A methionine in a loop, flanked by leucines and a nearby proline, gives this site a distinctly greasy patch. It belongs to our target, a Kribbella protein containing a microcin J25-processing protein McjB C-terminal domain. Nothing here is measured: all structures and binding effects are computational predictions.

Target sequence: MLPSRPLPMWADDIGKHRKRLSDAWSEDTRYMGGLDQPDGHRAKSSGQCGVSSAWLIEQLLDRVDASRLSYCYGQVRLGTTPLLMAHCWVEVMESSYEQRWIVDCTADQVEALRRYEVLCWPHDELLDQLEISYDASIARLGSIELTNDLVQKRLDILKHRLRTQESSAA

Starting sequence of our 76-residue helical minibinder: SFEEIEDFLRRFRKEMRKVAKQGDKSKAVKVIEKEVEEFEELLADNGVDDPDDLFKFEFEMSEVINEVFEELARRR

The predicted pose of the binder on its target:
Amino acid sequence: MLPSRPLPMWADDIGKHRKRLSDAWSEDTRYMGGLDQPDGHRAKSSGQCGVSSAWLIEQLLDRVDASRLSYCYGQVRLGTTPLLMAHCWVEVMESSYEQRWIVDCTADQVEALRRYEVLCWPHDELLDQLEISYDASIARLGSIELTNDLVQKRLDILKHRLRTQESSAA
Amino acid sequence: SFEEIEDFLRRFRKEMRKVAKQGDKSKAVKVIEKEVEEFEELLADNGVDDPDDLFKFEFEMSEVINEVFEELARRR
């Protein structure tokens, strides 16, 4: 299923970015909080939302003005059902606040959203058509405000892996 | 206090493991929705407003919720 609005020009690379991220994720880039390694079924994208969203912002800075980009963390729901209470994603402001786009390359970490390796949708259409709601209940940070230590160490590791992979492929 | 929040999380994990083993998705969803609401009130009542602390506690809730839905999917 696709959004009704045309895909913005900056969005045509998001699928490629998702593939690059997936190849670079490792245990050293994974957020664990204070928890031991969970047992059982853990998606490749599990714990990777913070570093992935931070890296996506850096890629998008080449395409859109910094004032249009937000690093968000908060909750994701399907209908009224909470799925993720501490999730990170990117928002891109288009012509108005109602036309902001949700960009999420790690939603597939939960079973209910497994089919969505990439979500790149206007917020209102995502809610109206798929019943998926993103609420930046913890924080919405401007792209220049992204300096906290929570993600920076793991982001540096991710970026090193991405650069190494690109050099080898060249 | 953070102790009160951590006590809530321990009880929530224990309760949800029991609920997930019953295999009733509708019941599990209802319990999750109720407990999430209570947890948000608990965070507010304890004055947790630092984004890093909020993210840590909410992440622990998320891990329990995800564990439940993975168990329910496995039982289907």
């Amino acid at each position: 299923m696709l959004p009704s609005r045309p895909l913005p020009m900056w969005a045509d690379d998001i699928g490629k970015h998702r593939k690059r991220l997936s190849d670079a994720w490792s245990e050293d880039t994974r957020y664990m909080g204070g928890l031991d390694q969970p047992d059982g079924h853990r998606a490749k994208s599990s714990g990777q939302c913070g570093v992935s969203s931070a890296w996506l912002i850096e890629q998008l800075l080449d395409r859109v003005d910094a004032s249009r980009l937000s690093y968000c963390y908060g909750q994701v729901r399907l209908g009224t059902t909470p799925l993720l209470m501490a999730h990170c994603w990117v928002e891109v402001m288009e012509s108005s606040y109602e036309q902001r786009w949700i960009v999420d390359c790690t939603a597939d970490q939960v079973e209910a959203l497994r089919r969505y390796e990439v979500l790149c949708w206007p917020h209102d259409e995502l809610l109206d058509q798929l019943e998926i709601s993103y609420d930046a209940s913890i924080a919405r940070l401007g792209s220049i405000e992204l300096t906290n230590d929570l993600v920076q160490k793991r982001l540096d590791i991710l970026k090193h892996r991405l650069r190494t992979q690109e050099s080898s492929a060249a | 206090s953070f102790e009160e929040i951590e006590d809530f999380l321990r009880r929530f994990r224990k309760e949800m493991r029991k609920v997930a083993k019953q295999g009733d998705k509708s019941k599990a969803v209802k319990v999750i929705e109720k407990e999430v609401e209570e947890f948000e009130e608990l965070l507010a009542d304890n004055g947790v407003d630092d984004p890093d602390d909020l993210f840590k506690f909410e992440f622990e809730m998320s891990e329990v919720i995800n564990e439940v839905f993975e168990e329910l999917a496995r039982r289907r």

Each trial makes a pair of swaps in the incumbent, the best design so far, and is judged against it. Swapped positions are always the binder's.

Problem: Can you tell me whether Ile65Phe with Asn66Tyr makes a weaker binder?

Solution: Yes, a weaker one is predicted. In helix 3, Phe65 keeps isoleucine's contacts with target Leu83 and Met85 and adds Pro82, while Tyr66 meets target Arg42 where asparagine grazed Gln109 to Glu111. But binder Met61 loses target Met85, and binder Ser62 loses its hydrogen bond to the target's Ala86 backbone. Adjacent rings may crowd this surface.

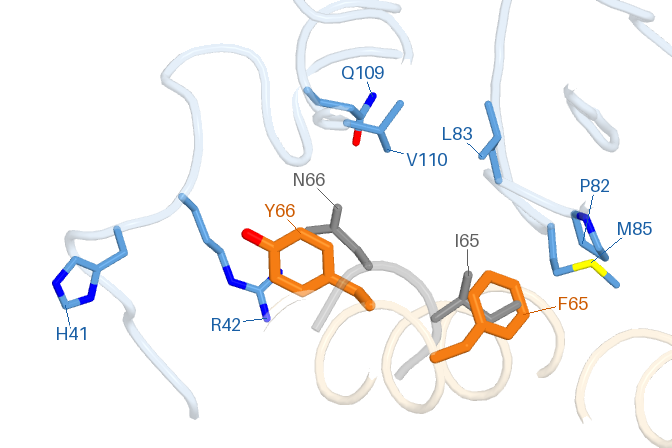
Ile65Phe and Asn66Tyr near target Arg42, Leu83 and Met85, with old side chains gray, new ones orange and target residues blue. Throughout, dashed lines are the polar contacts of just the one model drawn; the text counts only contacts that most of the models share.

Problem: Is Glu40Leu with Glu58Met harmful or helpful?

Solution: Very harmful, the prediction suggests. In helix 2, Glu40 hydrogen-bonds to target Gln75, which leucine's hydrocarbon side chain cannot do. In helix 3, Met58 keeps glutamate's contacts with target Met85, Ala86 and Ile138, so the missing bond is the likelier culprit.

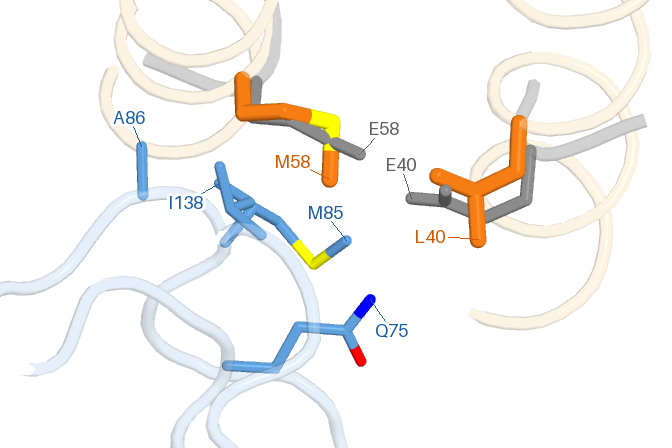
Glu40Leu and Glu58Met with target Gln75, Met85, Ala86 and Ile138.

Problem: What verdict would you give Ile32Leu with Leu54Met?

Solution: Unfavourable; predicted binding goes down. Ile32 in helix 2 rests on target Pro82, which the differently branched leucine only brushes. Met54 in helix 3 still reaches target Ile138. Contacts come and go elsewhere, so the cause is uncertain.

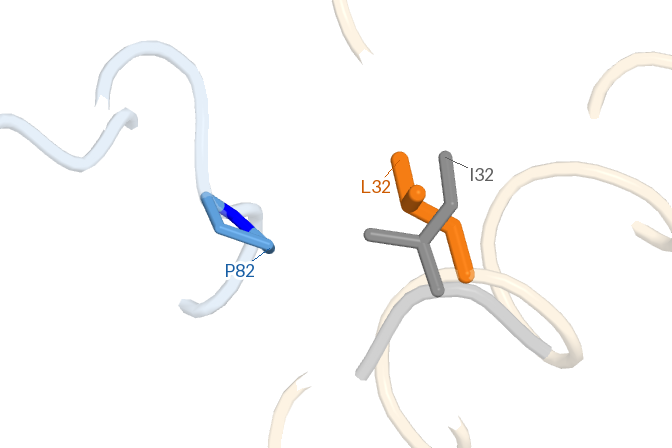
Ile32Leu beside target Pro82.

Problem: Would Ile32Leu with Glu40Lys disrupt binding?

Solution: Yes, modelled binding suffers. This time Leu32 holds on to target Pro82. Lys40 touches target Met85, but gives up the Gln75 hydrogen bond and brings a positive charge close to target Arg77, a plausible source of repulsion.

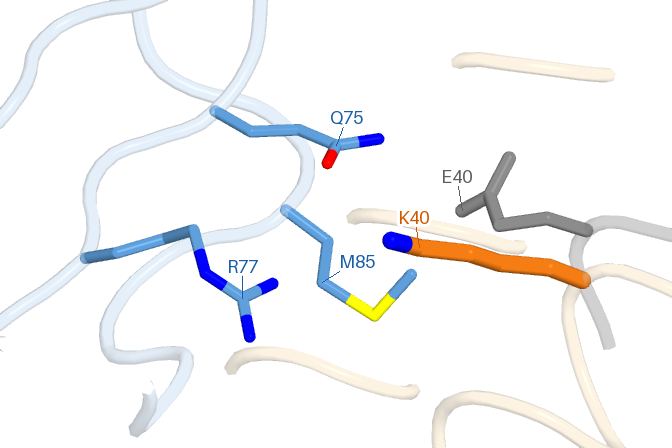
Glu40Lys among target Gln75, Arg77 and Met85.

Problem: How does predicted affinity change with Ile32Trp and Lys56Val?

Solution: It falls sharply, and the binder cannot be placed reliably, so we have no new contacts to read. Tryptophan may be too bulky beside target Pro82. Lys56 in helix 3 only grazes target Tyr31, but valine suits helices poorly and could share the blame.

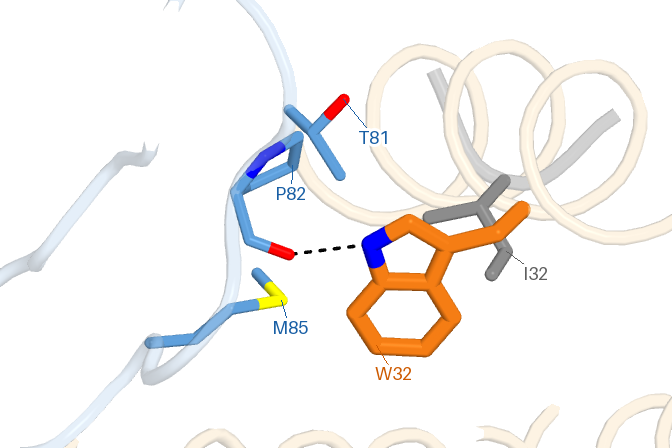
Ile32Trp with target Thr81, Pro82 and Met85.

Problem: Might Arg13Ser with Ile32Met make a weaker binder?

Solution: Not weaker, just about equivalent in the prediction. Arg13 in helix 1 skims target Leu35, and serine makes no lasting contact. Flexible Met32 preserves the contact with target Pro82. The starting design remains the incumbent.

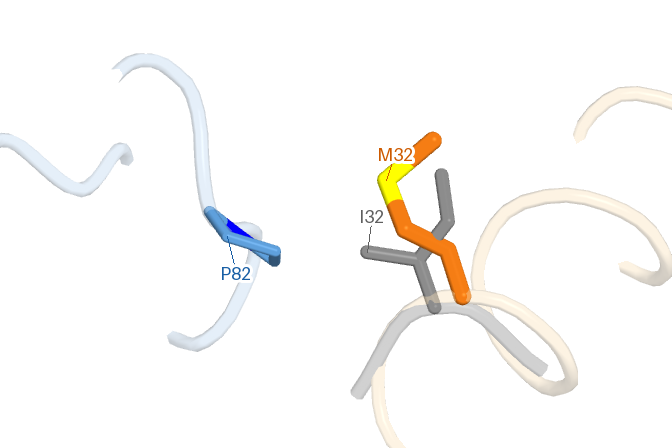
Ile32Met beside target Pro82.

Problem: Is Glu60Lys with Phe69Trp harmful or helpful?

Solution: Neither, apparently, for computed binding. In helix 3, position 60 touches target Leu35 with either charge, and position 69 lies against target Thr81 with either ring. Binder Ser62 again loses its bond to target Ala86, so that loss alone probably cannot explain the first trial.

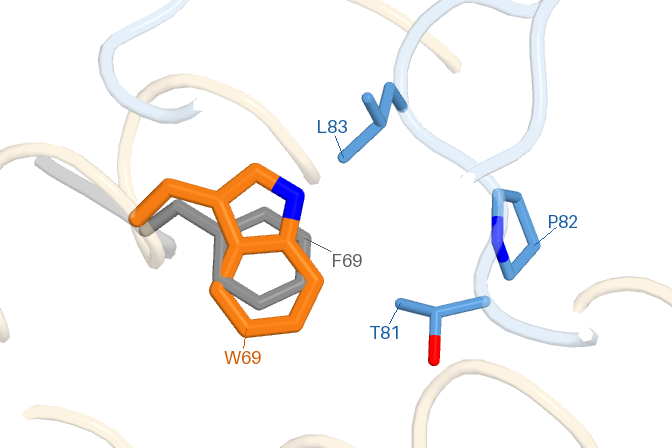
Phe69Trp with target Thr81, Pro82 and Leu83.

Problem: What is your verdict on Leu54Met with Ala73Asn?

Solution: Unfavourable; expected binding declines. Position 54 still meets target Ile138, and position 73, late in helix 3, still meets target Glu111. Binder Phe59 loses target Met32, but the contacts explain little. Asparagine may stabilize the helix less well than alanine.

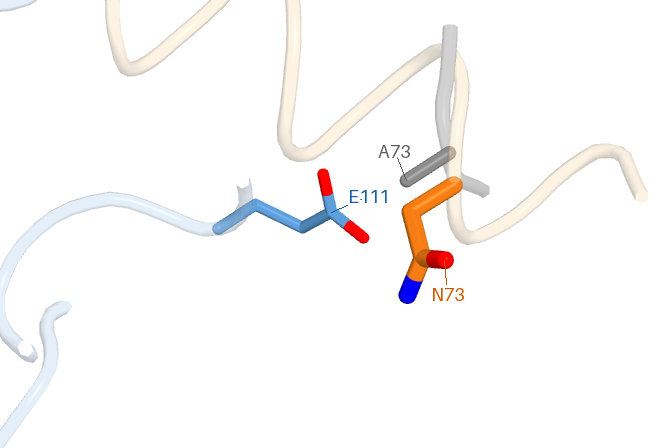
Ala73Asn beside target Glu111.

Problem: Would Val36Ala with Asp52Glu disrupt binding?

Solution: No, it enhances predicted binding, and both swaps enter the incumbent. In helix 2, Ala36 keeps valine's contact with target Met85 but releases Pro82. In helix 3, the longer Glu52 reaches target Leu150, where aspartate only brushed Asn148. Binder Glu40 also gains target Met85, and binder Phe55 gains target His87. The helices may seat better, though we cannot credit either swap alone.

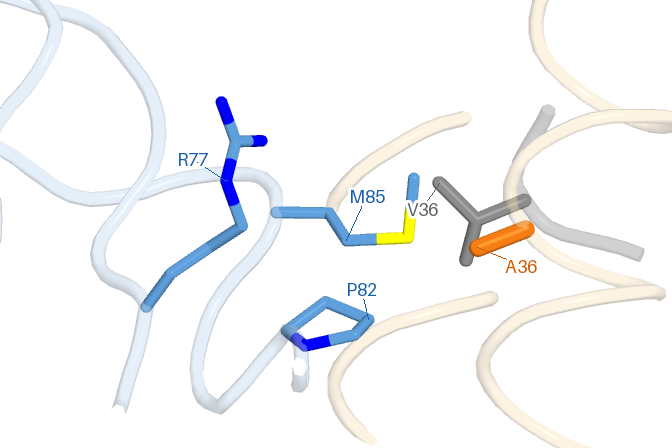
Val36Ala with target Arg77, Pro82 and Met85.

Problem: Describe the change in predicted affinity from Glu60Pro with Arg74Lys.

Solution: It falls steeply. The binder shifts, and Pro60 skims target Met32 and Gly33 where glutamate skimmed Gly34. Near the end of helix 3, Lys74 loses arginine's faint contact with target His41. Since lysine was tolerated at 60, we suspect proline's backbone: lacking an amide hydrogen, it tends to kink helices.

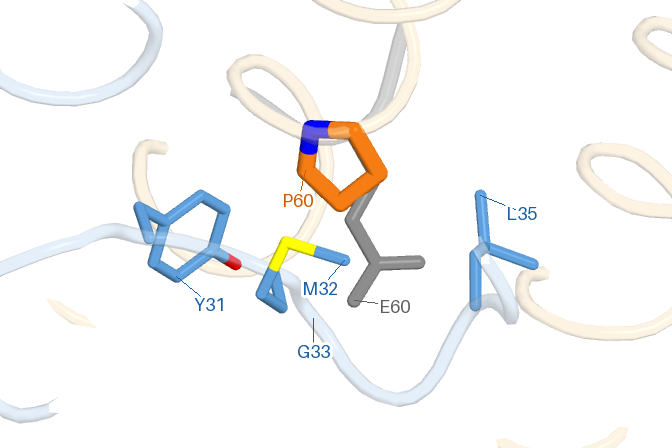
Glu60Pro near target Tyr31, Met32, Gly33 and Leu35, with the old binder laid onto the new pose.

Problem: Can you say whether Phe59Gln with Asn66Asp makes a weaker binder?

Solution: Yes, it is modelled as weaker. Phe59 in helix 3 spreads across target Tyr31, Met32, Gly33 and Leu35, whereas glutamine retains only Tyr31. Asp66 turns a glancing approach into contact with target Val110 and a hydrogen bond to the Glu111 backbone. Losing the broad ring probably outweighs that gain.

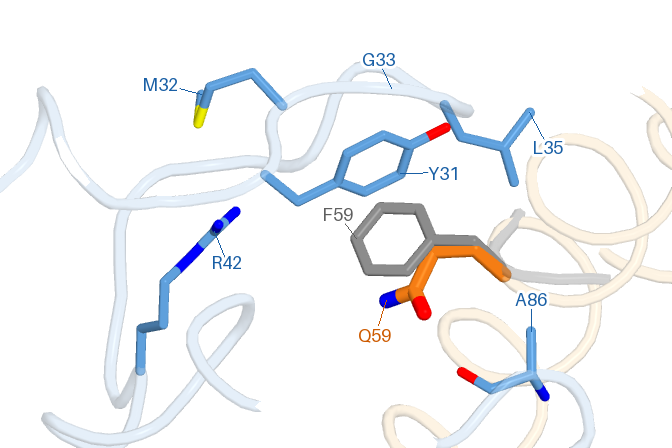
Phe59Gln with target Tyr31, Met32, Gly33 and Leu35.

Problem: Is Glu58Gly with Asn66Asp harmful or helpful?

Solution: Helpful, by the prediction, and both swaps join the incumbent. Asp66 again meets target Val110 and bonds to the Glu111 backbone, now with binder Phe59 intact. Gly58 largely gives up glutamate's contacts with target Met85 and Ala86, yet binder Phe39 gains Met85, binder Ala36 gains Pro82 and Phe59 gains target Gly47. Removing a side chain may let its neighbours settle closer, but either swap could be responsible.

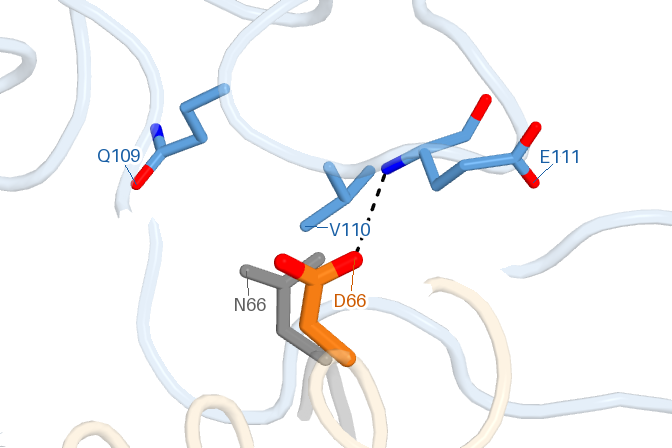
Asn66Asp with target Gln109, Val110 and Glu111.

Problem: What verdict would you give Arg13Glu with Glu67Asp?

Solution: Neutral; computed binding is about flat. In the incumbent, Arg13 forms a salt bridge with target Asp39, while Glu67 in helix 3 sits near that same negative charge. Neither replacement stays in touch with the target, so a lost attraction and a relieved repulsion may cancel.

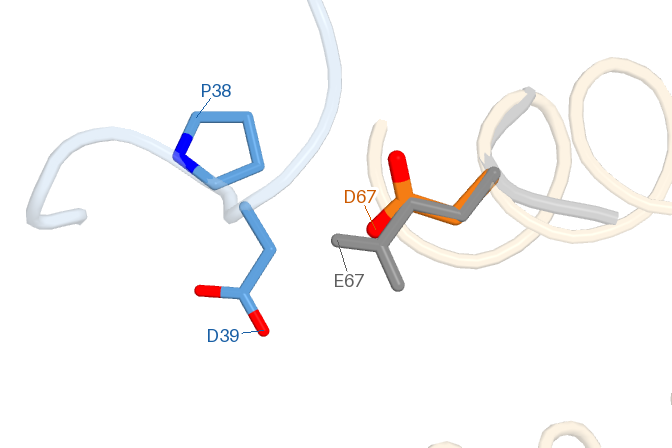
Glu67Asp near target Pro38 and Asp39.

Problem: Would Phe39Glu with Phe59Tyr disrupt binding?

Solution: No, predicted binding looks undisturbed. In helix 2, Glu39 mostly lets go of target Met85. Tyr59 keeps target Tyr31 and Gly47, trades Met32 and Gly33 for Gly34, and hydrogen-bonds to the Gly47 backbone. Unlike glutamine, it preserves the ring, and its new bond may offset the loss at 39.

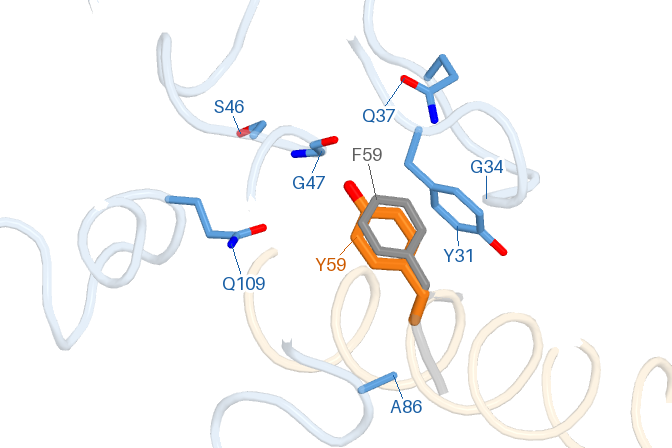
Phe59Tyr with target Tyr31, Gly34 and Gly47.

Problem: How does predicted affinity respond to Asp66Arg with Ala73Trp?

Solution: It falls. Arg66 abandons target Val110 and the Glu111 backbone bond to lie against target Arg42, positive beside positive. Trp73 touches target Glu111 as alanine did, while binder Glu70 loses its packing there but stays near the like charge. Position 66 offers the clearer explanation, though tryptophan's bulk may contribute.

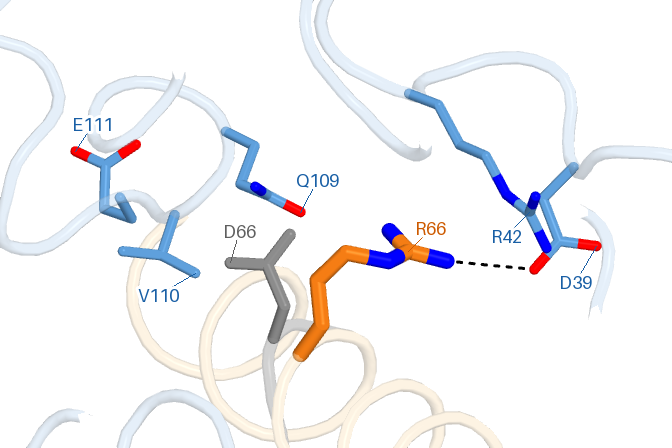
Asp66Arg with target Arg42, Val110 and Glu111.

Problem: Might Glu40Asn with Leu54Val make a weaker binder?

Solution: Not weaker, just comparable as modelled. Asn40 loses target Met85 but keeps the hydrogen bond to Gln75, and Val54 still reaches target Ile138. Set beside leucine and lysine, this suggests that the bond matters more at 40 than a negative charge does.

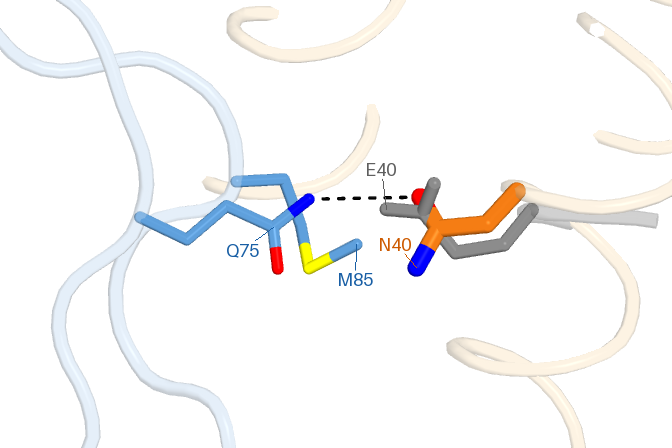
Glu40Asn with target Gln75 and Met85.

Problem: Is Glu52Tyr with Leu54Met harmful or helpful?

Solution: Neither, apparently; expected binding holds steady. Tyr52 exchanges target Leu150 for contact with Asn148 and a hydrogen bond to the Asp149 backbone, perhaps an even trade. Met54 keeps target Ile138, so its earlier setbacks may owe something to the swaps that accompanied it.

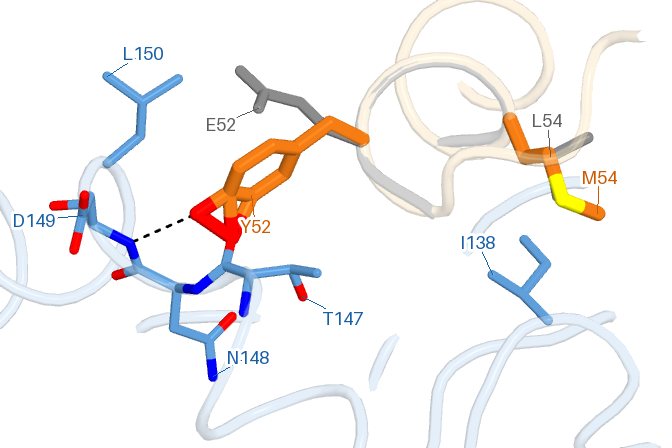
Glu52Tyr and Leu54Met with target Ile138, Asn148, Asp149 and Leu150.

The best design overall comes from the twelfth trial and carries Val36Ala, Asp52Glu, Glu58Gly and Asn66Asp. It is predicted to bind better than the start, with a confidently modelled interface.

Final sequence: SFEEIEDFLRRFRKEMRKVAKQGDKSKAVKVIEKEAEEFEELLADNGVDDPEDLFKFGFEMSEVIDEVFEELARRR

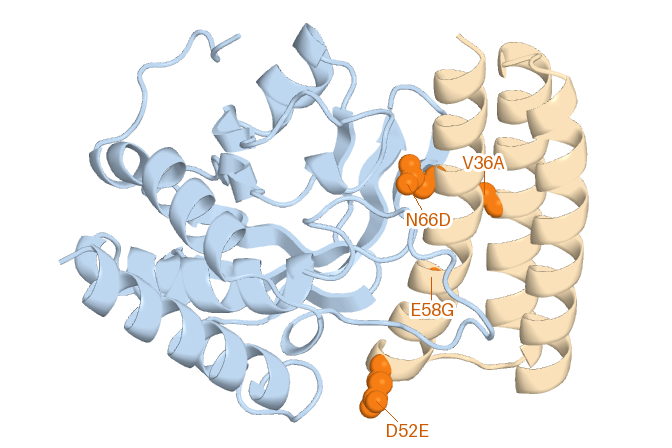
The whole final complex, target pale blue and binder pale orange, with side chains that differ from the start as orange spheres.

So what does this target want? Bearing in mind that every swap came in a pair, the predictions favour nonpolar cover for its Pro82 to Met85 stretch, with isoleucine or methionine at binder position 32 and small residues at 36 and 58. They favour an aromatic ring at binder 59 against target Tyr31, a hydrogen-bonding glutamate or asparagine at 40 for target Gln75, and aspartate at 66 for the target's Glu111 backbone. Binder Phe55 against target Tyr31 and Tyr73, Ser62 bonded to the target's Met85 backbone, and Glu70 paired with target Arg114 also carry the modelled interface, though none was varied. Binder positions 52, 54 and 69 appear more accommodating. The predictions argue against proline within helix 3, tryptophan at 32, large side chains at 66, replacing Ala73 with asparagine or tryptophan, and positive charges facing target Arg42 or Arg77.